# A nanobody against the UPF0102 protein SFBNYU_009020

A tyrosine on a helix, offering both an aromatic face and a hydroxyl, marks the nanobody's site on SFBNYU_009020, a UPF0102 protein from unclassified *Candidatus* Arthromitus. The site extends across neighbouring strands and loops.

Target: MTTKDIGNLGEILAVKVLLNKNFKIINKNFRSKRGEIDIICSKDNVISFVEVKSICMFKNNFILEPREQINNRKIFKIRNTANYFLTINNLNNIFYKFDLMEIKFWGNKKYSYNYIENIF

Starting nanobody: QVQLVESGGGLVQPGGRLRLSCAASGFTFSKVAMQWYRQSPGTERELVAAIRSSDGRTDYGDSVKGRFTISRDNAKTTVYLEMNSLKPEDTATYYCSALINLRQYWGRGTQVTVSS

This is the structural model for those sequences.
């Protein structure tokens, strides 16, 4: 399973988790000149811009990636892309937030998640 | 009920031109921003062009800027995509889209194929 395959599966699972939490998915992999947002969704008239991180936890192929903070350059790109999305859709004066969805793969089709709202 | 119906796709040679139309109904068209997206098999949908309702300002993806023009006719409740200098990489299904009350709506799509 490639790094790309892990990332793609992580985004699919993140969508499933968000749907189970009664979010509506608005867009996926939205790109601007300045960046990309993995998932755009809404609940209760609040837009969530969700970054997805996928981590493979297989015993003999364990990737030790400590909880990496999203660096300031990434934050800047995410904020600019979110603003672009809001602008092209005429969404003024709407509440929005930036969230992180961590997906951990344990092998044998097992996964866990940690959903952190308002990460920045 | 919201309805978006694309038309005008087809087969065209490189360097050719096409005009896509999207007939819209079921909402107050003049108050809603309109967008064109495209998707090739095995890829994610990508934004091609957007036109705002409030001031008519437009925006384009880098790969189509200078070649494509989005416009709208509020009287006909129709959005257009004029495509010039078409390239094989423009081959995709083109979708009309709008975000209304925090729900994204999509048309069924129209196929554009650019091939010799």

All structures and binding effects here come from prediction, not measurement. Numbering is sequential along each chain rather than by an antibody scheme. Each round changes the nanobody and compares the result with the reference, the best design so far.

## The helix and the neighbouring strands

In round 1, swapping in A33→Y + R52→T is predicted to leave a much weaker binder. In the reference, A33 in CDR1 rests on target N89, and R52 in CDR2 lies against target T87. The variant has no reliable pose. Tyrosine may crowd the helix, or threonine may fall short of it.

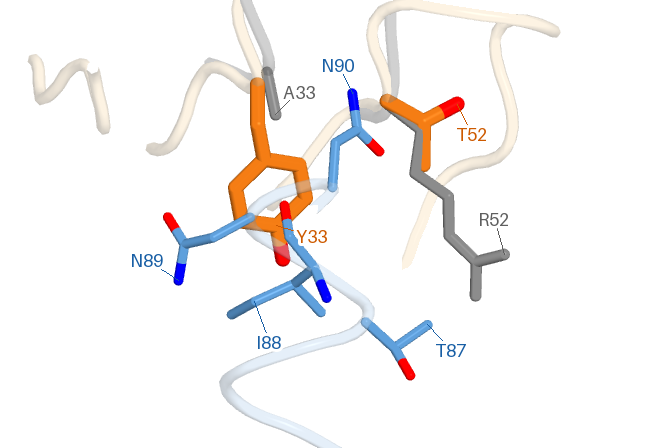
A33→Y + R52→T on the reference pose near target T87, I88, N89 and N90, with old side chains gray, new ones orange and target residues blue. Each close-up shows one of several predicted models, with close polar atoms joined by dashes; the text goes by what most predictions agree on, which may be fewer bonds.

Round 2's variant, A50→G + L102→F, performs far worse than the reference in the prediction. Glycine removes the CDR2 methyl that touches target I88. Phenylalanine puts a rigid ring where CDR3's leucine fits among target N45, I47, L91 and I94, a largely hydrophobic patch. No dependable pose emerges, and either change could be responsible.

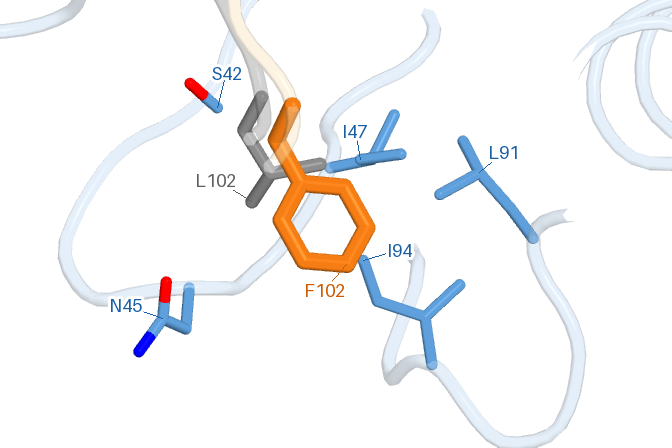
L102→F on the reference pose, with target S42, N45, I47, L91 and I94.

For predicted binding, round 3's S54→H + L102→Y is neutral. Binder position 54 loses its marginal contact with target N90. The tyrosine keeps target N45 and I47 and gives up L91 and I94, but gains packing and a backbone hydrogen bond at S42. New contacts from binder Q35 to target I88 and binder L99 to target I26 may also compensate. The reference stays.

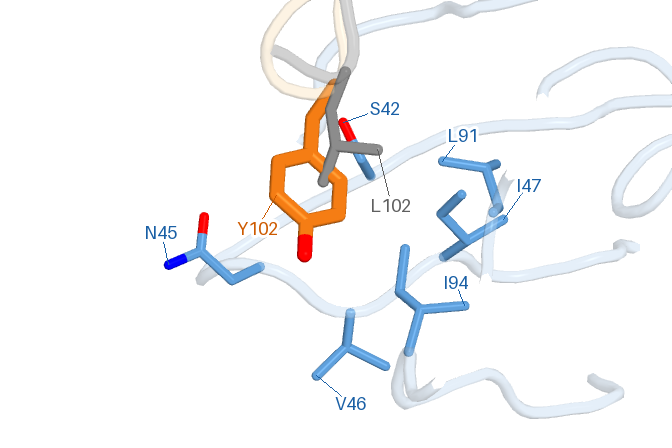
L102→Y among target S42, N45, V46, I47, L91 and I94.

Following R52→F + L99→I in round 4, the complex shows severely impaired modelled binding. The reference has R52 against target T87, and L99 in CDR3 against target F85, N89 and L91. Both replacements are hydrophobic, but shape could matter: a ring is stiffer than arginine, and isoleucine branches nearer the backbone than leucine. The pose is too uncertain to tell.

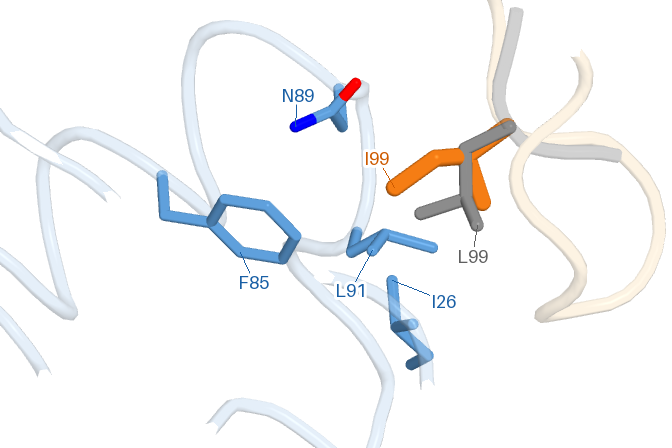
L99→I beside target I26, F85, N89 and L91.

Round 5 tests D59→N, and a large affinity loss is predicted. D59 in CDR2 packs against target Y84 and hydrogen-bonds to it; with asparagine, no convincing pose remains. Because the side chains are nearly the same size, the likely missing feature is the carboxylate, a stronger acceptor for a tyrosine hydroxyl than an amide.

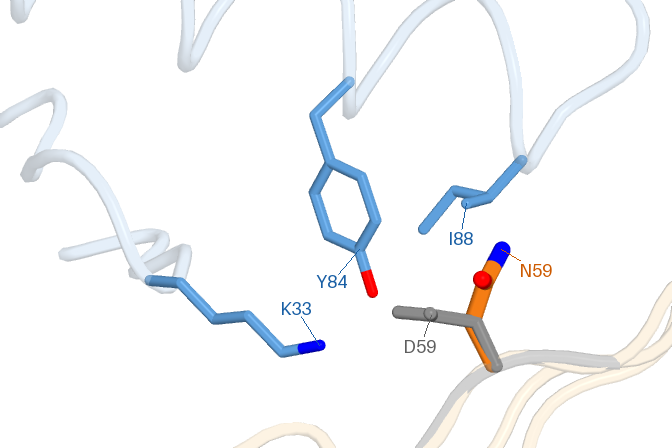
D59→N on the reference pose, with target K33, Y84 and I88.

Introducing A33→G + L102→I in round 6 is expected to weaken binding greatly. The pair removes the methyl against target N89 and reshapes the side chain in the patch around target I47. Both changes look modest, yet the variant cannot be placed reliably, and their effects cannot be separated.

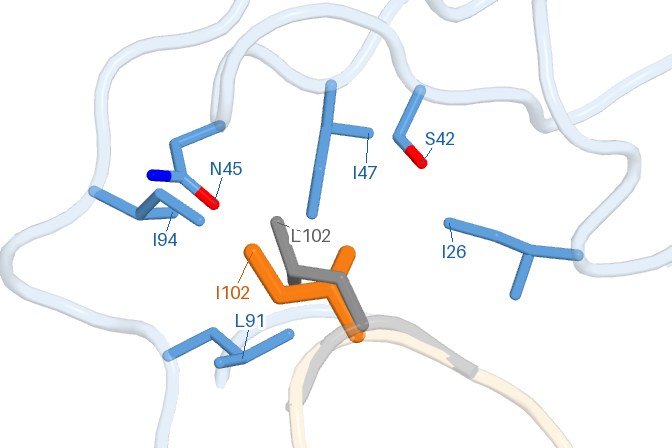
L102→I with target I26, S42, N45, I47, L91 and I94.

Round 7's S54→R + L99→I fares far worse than the reference in the model, although the contacts do not explain why. Arginine only grazes target N90, as serine does. Isoleucine retains target F85, N89 and L91 and adds I26, while binder Q104 gains a hydrogen bond to target N27. Sharing L99→I with round 4 makes that change a suspect, though it is never tested alone.

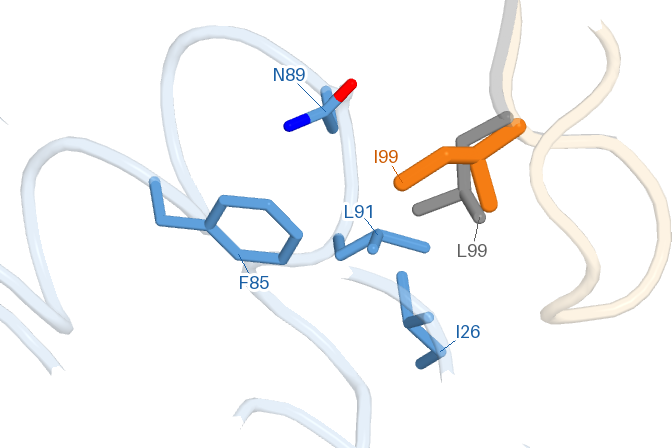
L99→I against target I26, F85, N89 and L91.

## CDR1 and CDR2 along the helix

In round 8, S53→F + D59→S is strongly detrimental to computed binding. Phenylalanine cannot reproduce the serine hydroxyl's hydrogen bond to target N90, and serine at 59 offers target Y84 a shorter, uncharged partner. No trustworthy pose results, consistent with round 5, although position 53 may contribute.

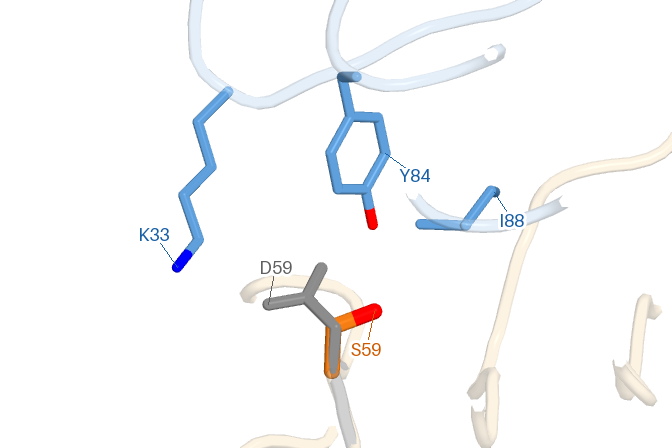
D59→S on the reference pose, with target K33, Y84 and I88.

With A33→S + D59→W in round 9, predicted binding is badly impaired. A hydroxyl is added beside target N89, and a bulky indole replaces the carboxylate at target Y84. The pose is again unresolved, so nothing suggests that aromatic packing can substitute for the aspartate's hydrogen bond.

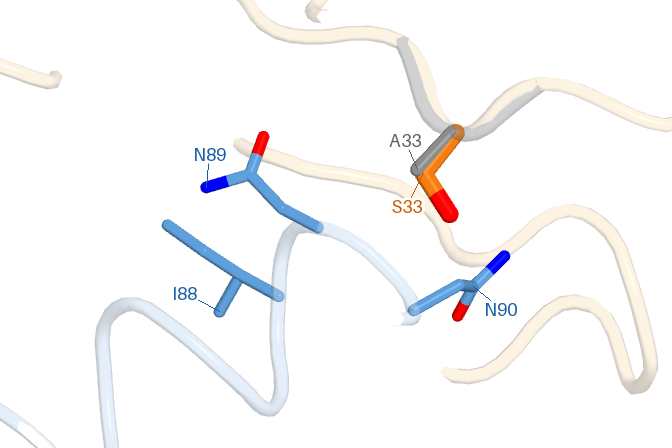
A33→S on the reference pose, near target I88, N89 and N90.

Round 10 brings K31→T + A33→T, with little predicted effect on affinity. Binder position 31 has no lasting contact either way. T33 trades target N89 for I88, packing against it and hydrogen-bonding to its backbone. Binder R52 also reaches I88, but binder A50 loses it and binder L99 loses target L91. Gains and losses appear to balance, and the reference is kept.

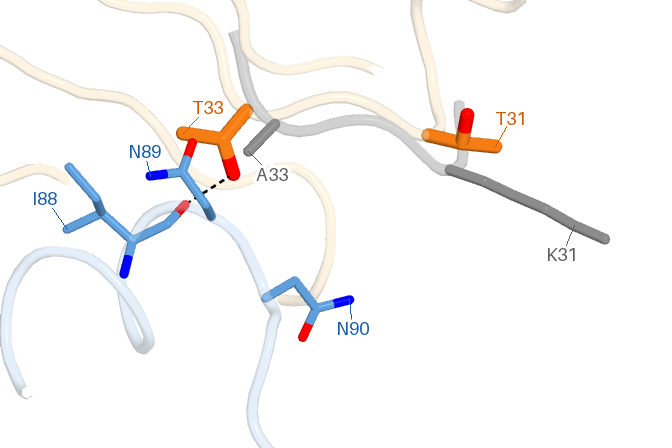
A33→T + K31→T, with target I88, N89 and N90.

Swapping in R52→Y in round 11 is predicted to give a far weaker binder. The arginine lies along target T87, whereas the tyrosine variant has no credible pose. This isolates position 52 and suggests that it needs arginine's flexible reach or its charge, which the threonine and phenylalanine tried earlier also lack.

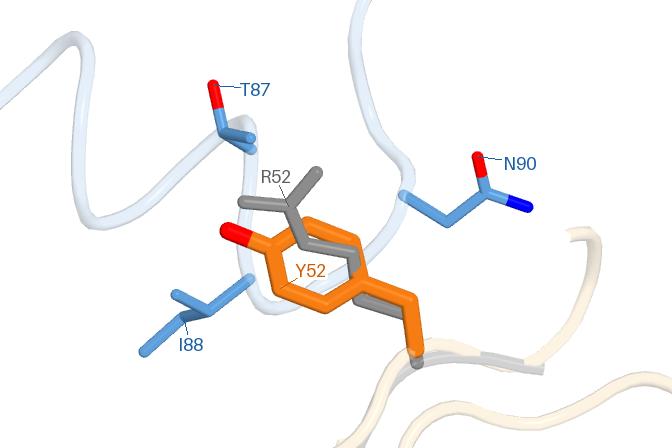
R52→Y near target T87, I88 and N90.

## CDR3 at the strand edge

Round 12's variant, R57→K + R103→E, outperforms the reference in the prediction. Neither arginine has a steady target contact, nor does K57, but E103 in CDR3 meets target K24. Binder R52 adds target I88, L99 adds target I26, and L102 gains a backbone hydrogen bond to target S42. Replacing a positive charge with a negative one beside a lysine plausibly helps, though neither change is isolated. Both carry forward in the new reference.

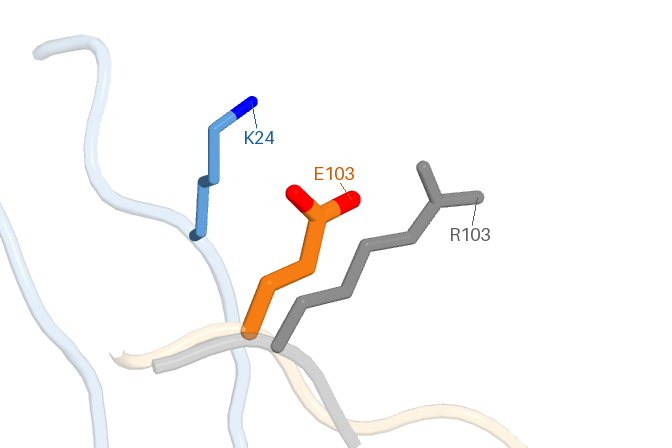
R103→E beside target K24.

In round 13, Q104→R is beneficial for predicted binding. Glutamine at this CDR3 position packs on target I26; arginine keeps that contact and adds a hydrogen bond to target N27. Its long chain can apparently cover the isoleucine while delivering a donor to the asparagine. This variant becomes the reference.

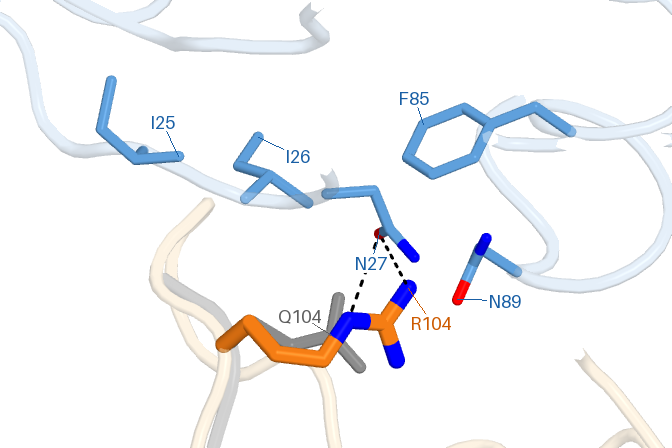
Q104→R with target I25, I26, N27, F85 and N89.

## The helix end and the hydrophobic patch

Following A33→G + S54→G in round 14, modelled binding is essentially unchanged. The glycines give up A33's packing on target N89 and the hydrogen bond S54 now makes to target N90. Binder A50, R52 and L99 also lose target I88, T87 and F85, respectively. The contacts do not explain this tolerance, but the methyl at 33 seems dispensable in this setting. The reference stands.

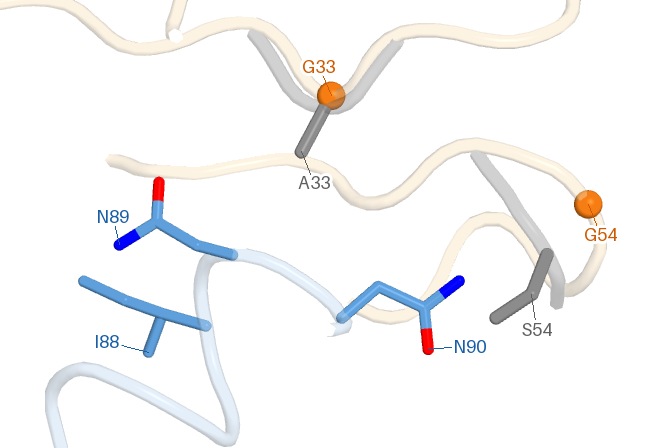
A33→G + S54→G near target I88, N89 and N90.

For round 15's D59→G + L102→I, the forecast is a large affinity loss. Glycine abandons target Y84. Isoleucine preserves most of the leucine's contacts but loses target L91, while binder R104 gains a hydrogen bond to target N89. Given round 5, losing the aspartate could suffice, although isoleucine may add to the cost.

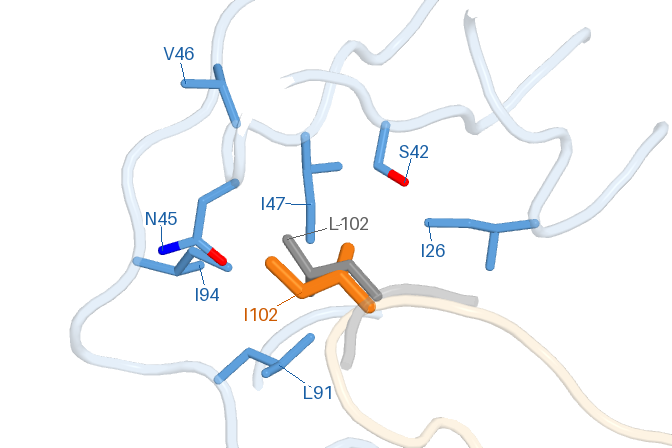
L102→I among target I26, S42, N45, V46, I47, L91 and I94.

In round 16, swapping in L102→Q is expected to leave a weaker binder. Glutamine loses target L91, keeps the other contacts and hydrogen-bonds to the backbone of target N45. Binder R104 adds contacts with target N27 and N89. These gains probably fail to repay placing a polar amide against target I47 and I94, where leucine, or round 3's tyrosine, offers more nonpolar surface. The change is dropped.

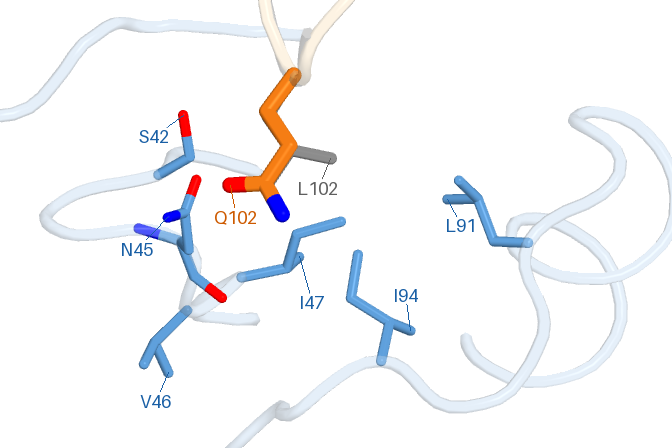
L102→Q among target S42, N45, V46, I47, L91 and I94.

## The whole interface

The best design is that of round 13, carrying R57→K + R103→E + Q104→R. It is predicted to bind far better than the starting nanobody, with a confidently modelled interface in which binder E103 forms a salt bridge to target K24.

Final nanobody: QVQLVESGGGLVQPGGRLRLSCAASGFTFSKVAMQWYRQSPGTERELVAAIRSSDGKTDYGDSVKGRFTISRDNAKTTVYLEMNSLKPEDTATYYCSALINLERYWGRGTQVTVSS

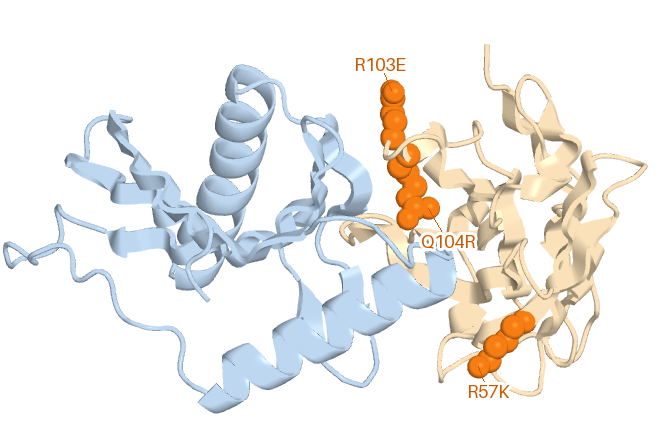
The final complex, with the target pale blue, the binder pale orange and side chains that differ from the start as orange spheres.

Along the helix, the predictions favor aspartate at binder position 59 for target Y84, and arginine at 52 for target T87 and I88. Every variant replacing either fares far worse in the models, and single changes argue specifically against asparagine at 59 and tyrosine at 52.

In CDR3, they favor leucine at 102 for the patch around target I47, L91 and I94, and arginine at 104 for target I26 and N27. On evidence from paired changes, they also favor glutamate at 103 facing target K24 and retaining leucine at 99 against target F85. Positions 33 and 54 appear more forgiving: 33 can accept threonine or glycine, and 54 histidine or glycine. Avoid glutamine at 102, and treat isoleucine at 99 or 102 with caution, since a seemingly conservative change need not preserve predicted binding.